# Fitting a minibinder to a Streptomyces protein's strands and loops

A patch of β-strands, lined with valines, a methionine and a threonine and bordered by loops carrying prolines and arginines, is the surface this 69-residue minibinder covers. It belongs to a carboxypeptidase regulatory-like domain-containing protein from Streptomyces. All structures and binding effects described here are computed, not measured.

Target sequence: MEVPAPTALPVHQHHHFGEPLPMLEGTVRDGEQQPIRHAAVTVMDTRGRQLVRTTTNAQGEYAVTGLPEGHIVLVVSHPGRHPVVHQKLMQSGVAVRAGFTLHGRTRWTSSPVLAQH

Starting binder: MSIYEKLNEKYTFTDEDGDKFTISNIIFEIEDDHIPPILFTAPNGKKYVLVGYKLGDDKFELEVEKVKQ

Co-folded model of the target and the binder:
């Protein structure tokens, strides 16, 4: 079964079919609270399967519909910045708002273990 | 084009809380110049995502982020 493609939704668009759709939306900003355009928002299930991937607009905004109920994992990334990873719970009739701040990289979080010399 | 990479070395990770763990034998696919995110559970029971890599001296340096609430 194919997951519906992510769609950037207008902020004030309303869609009523008698049941609200699961919705995830928010903004991505830098450490000075400026919007980040073209930040990637990748949504996975808890087994690590990618469900949808979208990018932020010029106002740093993103929106996704059609996500299944239950826990999801969000990876928010942008070149040269530290990615952030959050788990969220999607529930029918509850809009999830998730804003993120991406800071510039200062270091990596891993070190190879190497017997070198 | 997809390229699979296998890392036969051990990598020690320290998360933002100071928790350390070691992973070896990582297999991932490189598309263009990035790794798709890879979710895994460490021995401490916490979940992490491999979010990136870069070539260090003669080895890959990996970026891993803890899954936050």

In the starting model, binder residues P37, V49 and V67 cover the patch around target M44, V75 and V85, while the binder's L39 and E63 reach into neighboring loops. In each round, a script makes one or more swaps in the running best, and only an improvement is carried forward.

## The loops around the hydrophobic patch

Round 1 tries E63V, which is predicted to impair binding. The binder's glutamate forms a salt bridge with target R105, hydrogen-bonds to H82 and rests against P83 and W108. Valine can make neither polar interaction, a likely reason for the setback, although the variant cannot be placed reliably on the target.

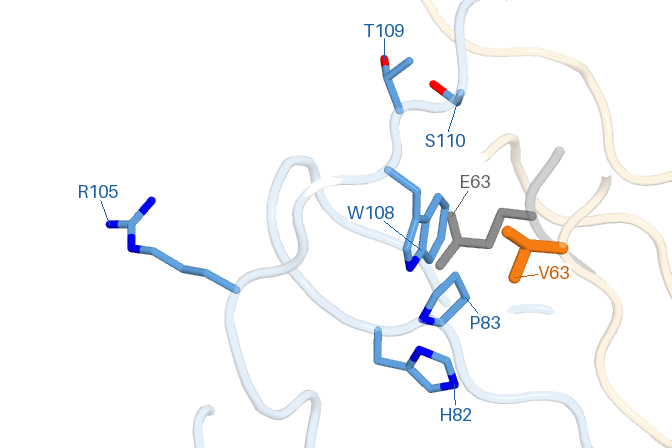
E63V beside target H82, P83, R105, W108, T109 and S110, with the old side chain in gray, the new one in orange and target residues in blue. The close-ups each come from a single predicted structure, whose polar contacts are dashed; the description keeps to bonds found in a majority of the models.

Round 2 combines Y11I/L39H and is predicted to be very damaging. In the starting binder, Y11 leans on target P112, and L39 lies against the target's T46–G48 loop. The pair removes an aromatic ring from one contact and adds polarity at the other. The resulting pose is uncertain, and neither swap can be blamed alone.

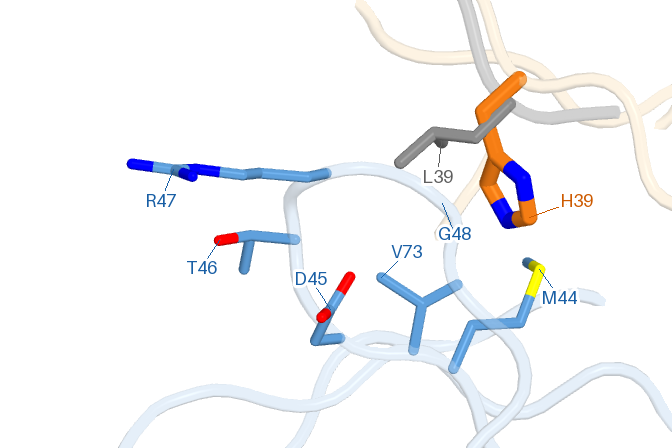
L39H laid onto the earlier pose, with target M44, D45, T46, R47, G48 and V73.

In round 3, L39I alone is computed to be strongly unfavorable. Isoleucine is as large and hydrophobic as leucine but branches closer to the backbone. No dependable pose emerges, so it is only an inference that the fit against target T46, R47 and G48 needs leucine's shape.

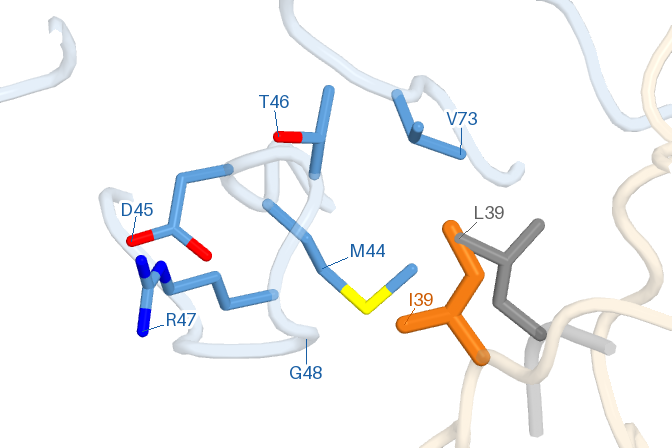
L39I with target M44, V73 and the loop from D45 to G48.

Round 4's K47M is predicted to be tolerated, with essentially no change. The binder's lysine only grazes target T46, whereas methionine settles against it. The closer contact brings no evident benefit, and the swap is not kept.

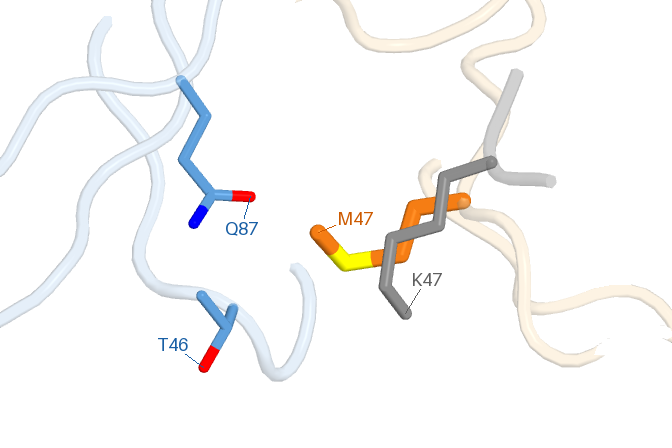
K47M with target T46 and Q87.

F13L/L39F, in round 5, is predicted to impair binding severely. Binder F13 originally touches target S110. The pair shrinks that side chain and puts a bulky ring at position 39, beside the target's T46–G48 loop, leaving no trustworthy pose. The effects cannot be separated, but the result fits a preference for leucine at 39.

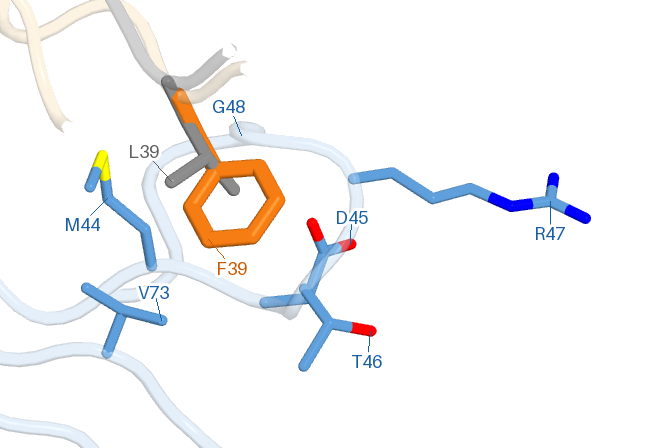
L39F among target M44, D45, T46, R47, G48 and V73.

Round 6 makes Y53F, which is computed to be unfavorable. The binder's tyrosine only brushes target W108, and the variant's placement is unclear. These contacts do not explain why losing a hydroxyl should matter.

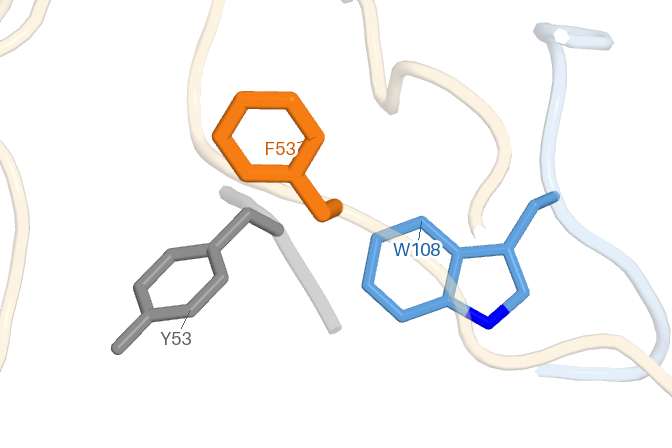
Y53F superimposed on the earlier pose, beside target W108.

Round 7 pairs E61F/E63L and is predicted to be highly damaging. Binder E61 lightly touches target W108, S110 and P112, while E63 holds the polar links to H82 and R105. Losing two negative charges near an arginine is a plausible cause, consistent with round 1, but the new pose is unreliable and each swap's share is unknown.

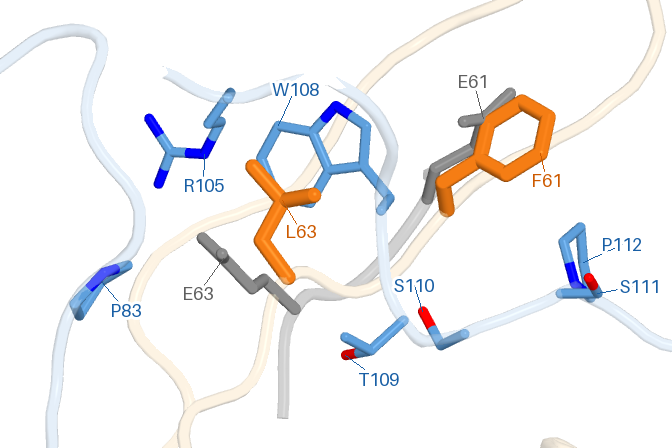
E61F/E63L laid onto the earlier pose, with target P83, R105 and W108 through P112.

## Along the target's V85 strand

In round 8, K68S is predicted to impair binding. Binder K68 makes backbone hydrogen bonds with target V85 and Q87 and lies against H86. Serine could in principle keep those bonds, so the loss may come from its shorter reach toward H86, though the model is too uncertain to confirm it. The starting design remains the running best.

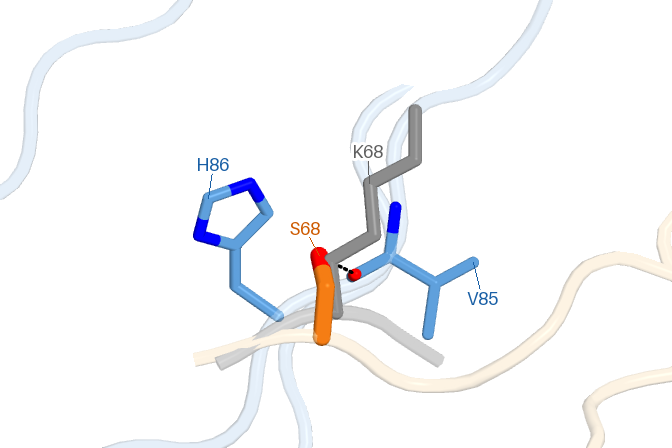
K68S next to target V85 and H86.

Round 9 brings K66F, which is predicted to improve binding greatly. Both lysine and phenylalanine hardly reach target V85, so direct contact does not explain the gain. The binder shifts as a whole: its H34 now meets target A40 and hydrogen-bonds to S77, and its V51 reaches target V75. Binder K54 and E63 leave target W108, and binder V67 leaves Q87. Phenylalanine suits β-strands and may favor this arrangement indirectly. The K66F design becomes the running best.

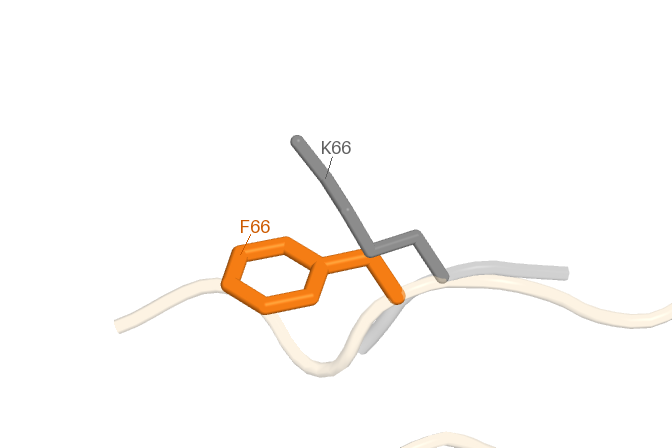
K66F, with no target residue near enough to be drawn.

## The target's tail and the seating of the binder

Round 10 tests Y11Q, and it is computed to be unfavorable. Aromatic rings stack well on proline, and glutamine keeps only a trace of the tyrosine's contact with target P112. The binder also moves, giving up the contacts its H34 and V51 gained in round 9.

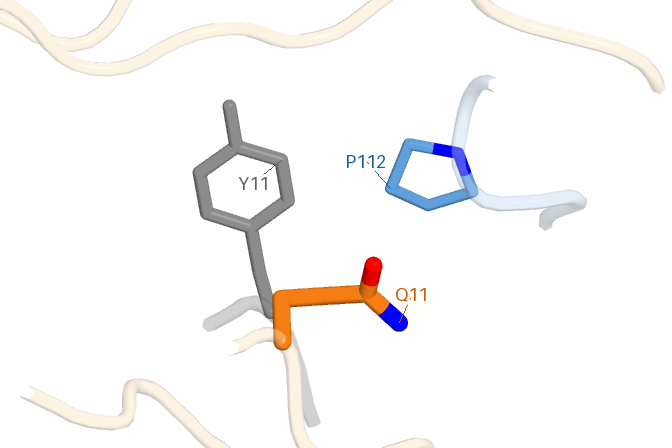
Y11Q beside target P112, with the old binder laid onto the new pose.

F66R, in round 11, is predicted to be very damaging. Arginine, like phenylalanine, only skims target V85, yet the pose changes. Contacts with target W108 return, binder V51 leaves V75, and binder H34 and Y53 lose hydrogen bonds to target S77. With both lysine and arginine faring far worse than phenylalanine, a long, positively charged side chain here seems to favor a poorer seating.

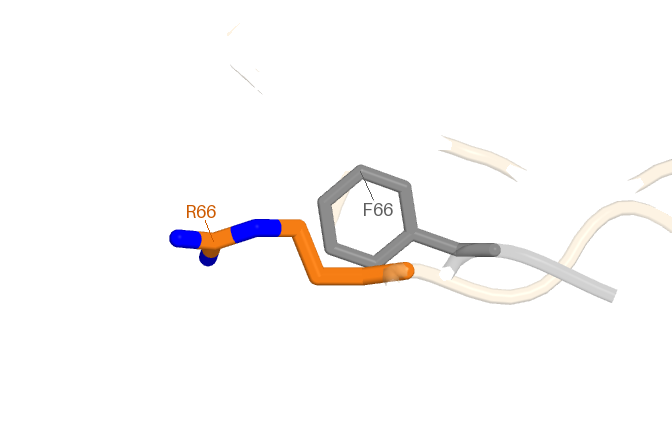
F66R, with no target residue within drawing range.

Round 12's E9Y is predicted to impair binding. The binder's glutamate makes glancing contact with target Q116, while tyrosine lies against L114. Packing is also gained at target M44 and Q87, but binder H34 loses its hold on A40 and S77. The added contacts apparently fail to repay what is disturbed.

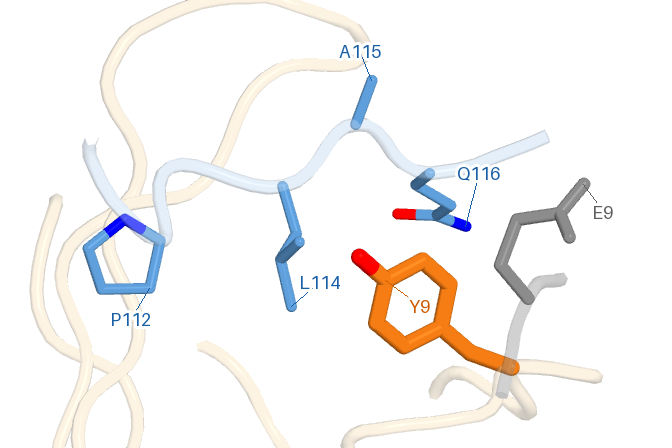
E9Y with target P112, L114, A115 and Q116.

Round 13 tries E9V, which is also computed to be unfavorable. Valine scarcely reaches target V113. The binder shifts, gaining packing at target M44, V113 and A115 but losing it at A40 and V75, along with the bond from its H34 to S77. Both swaps at position 9 suggest that glutamate helps indirectly, and the running best still carries only K66F.

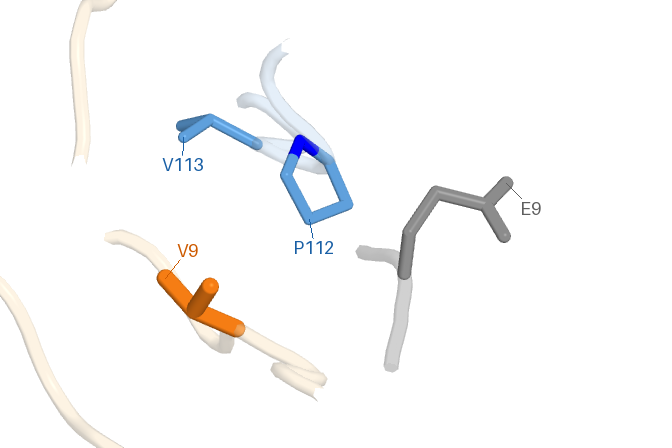
E9V near target P112 and V113, with the old binder laid onto the new pose.

## The polar rim of the site

In round 14, Y53H is predicted to be advantageous. In the running best, binder Y53 lies along target S77, H78 and P79, hydrogen-bonding to the S77 side chain and the backbones of S77 and H78. Histidine keeps all of this except the S77 backbone bond, and its smaller polar ring may fit more comfortably.

Elsewhere, binder V49 gains target M44, and binder D58 gains H117. The binder's H34 trades target A40 and S77 for a hydrogen bond to Q50, so its earlier contacts appear dispensable. Y53H joins the running best.

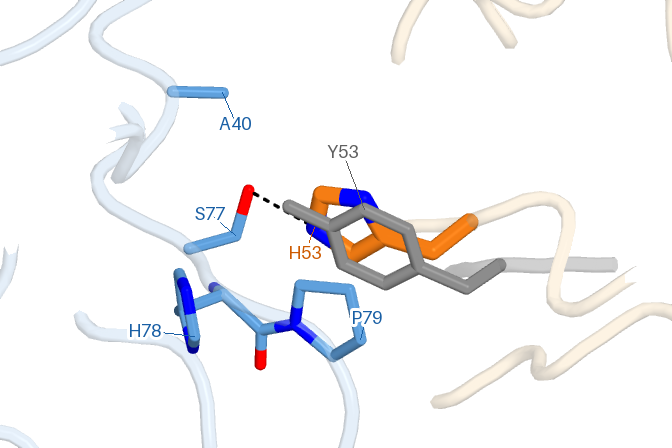
Y53H with target A40, S77, H78 and P79.

Round 15 combines H34F/E65A and is computed to be favorable. At binder position 34, phenylalanine gives up hydrogen bonds to target Q50 and R53 but stays against R53, a reasonable partner for an aromatic ring. At 65, alanine keeps the contacts with target P83 and V85 without placing a charge beside them. Binder E31 gains a salt bridge to target R53, while binder Q69 loses a hydrogen bond to Q87. Either swap could be responsible, and both are carried forward.

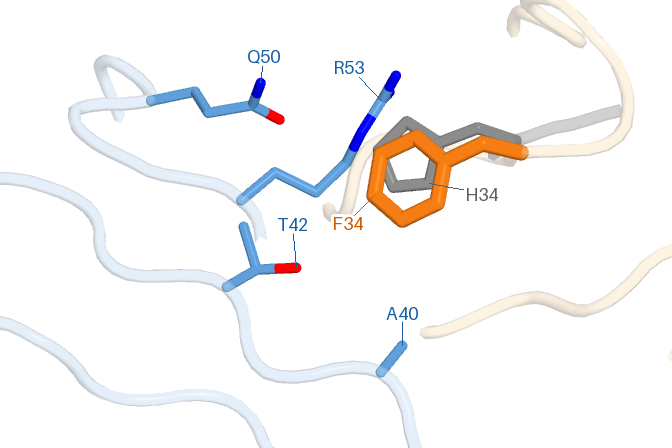
H34F with target A40, T42, Q50 and R53.

Round 16 makes K59S, which is predicted to be damaging. The binder's lysine sits at the fringe of target A115 and Q116, while serine fits closer against Q116. Binder Q69 regains its bond to target Q87, but binder D58 stops packing against H117, which may outweigh the gains. Lysine stays.

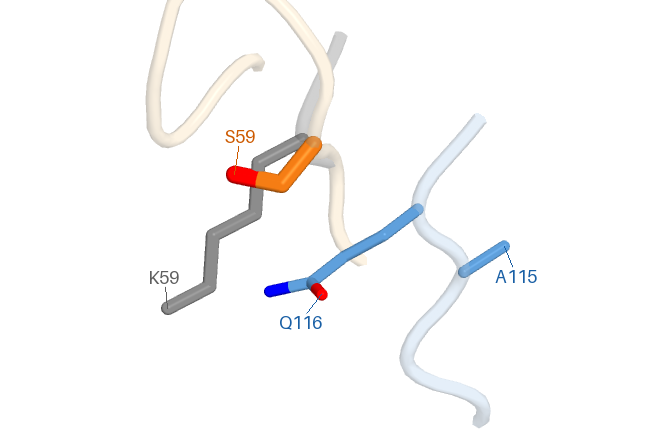
K59S beside target A115 and Q116.

## What this surface asks of a binder

The overall best design carries H34F/Y53H/E65A/K66F. It is predicted to bind far better than the start, and its interface is modelled with confidence.

Final binder: MSIYEKLNEKYTFTDEDGDKFTISNIIFEIEDDFIPPILFTAPNGKKYVLVGHKLGDDKFELEVAFVKQ

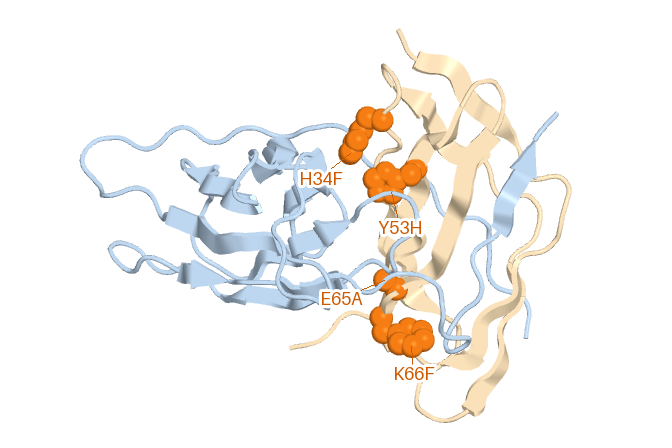
The whole final complex, with the target in pale blue, the binder in pale orange and the side chains of H34F/Y53H/E65A/K66F as orange spheres.

The predictions favor a hydrophobic center, with binder P37, V49, V51, A65 and V67 covering target M44, V75, P83 and V85. Backbone hydrogen bonds secure the edges: binder K68 pairs with the target's V85 strand, binder D58, F60 and L62 with its C-terminal tail, and binder T22 with its N-terminus.

Around that center, the favored binder has leucine at 39 against the target's T46–G48 loop, glutamate at 63 facing H82 and R105, and a hydrogen-bonding ring at 53, preferably histidine, beside S77. Phenylalanine at 66 brings the largest predicted gain despite minimal contact, while F34 and A65 are supported only as a pair.

The predictions argue against reshaping binder L39, making position 63 hydrophobic, removing the ring at 11 or placing a positive charge at 66. They also disfavor shortening the lysines at 59 and 68 to serine and replacing E9 with tyrosine or valine. On this surface, a closer local contact is not enough to make a swap favorable, so each is best judged by how the whole binder sits afterward.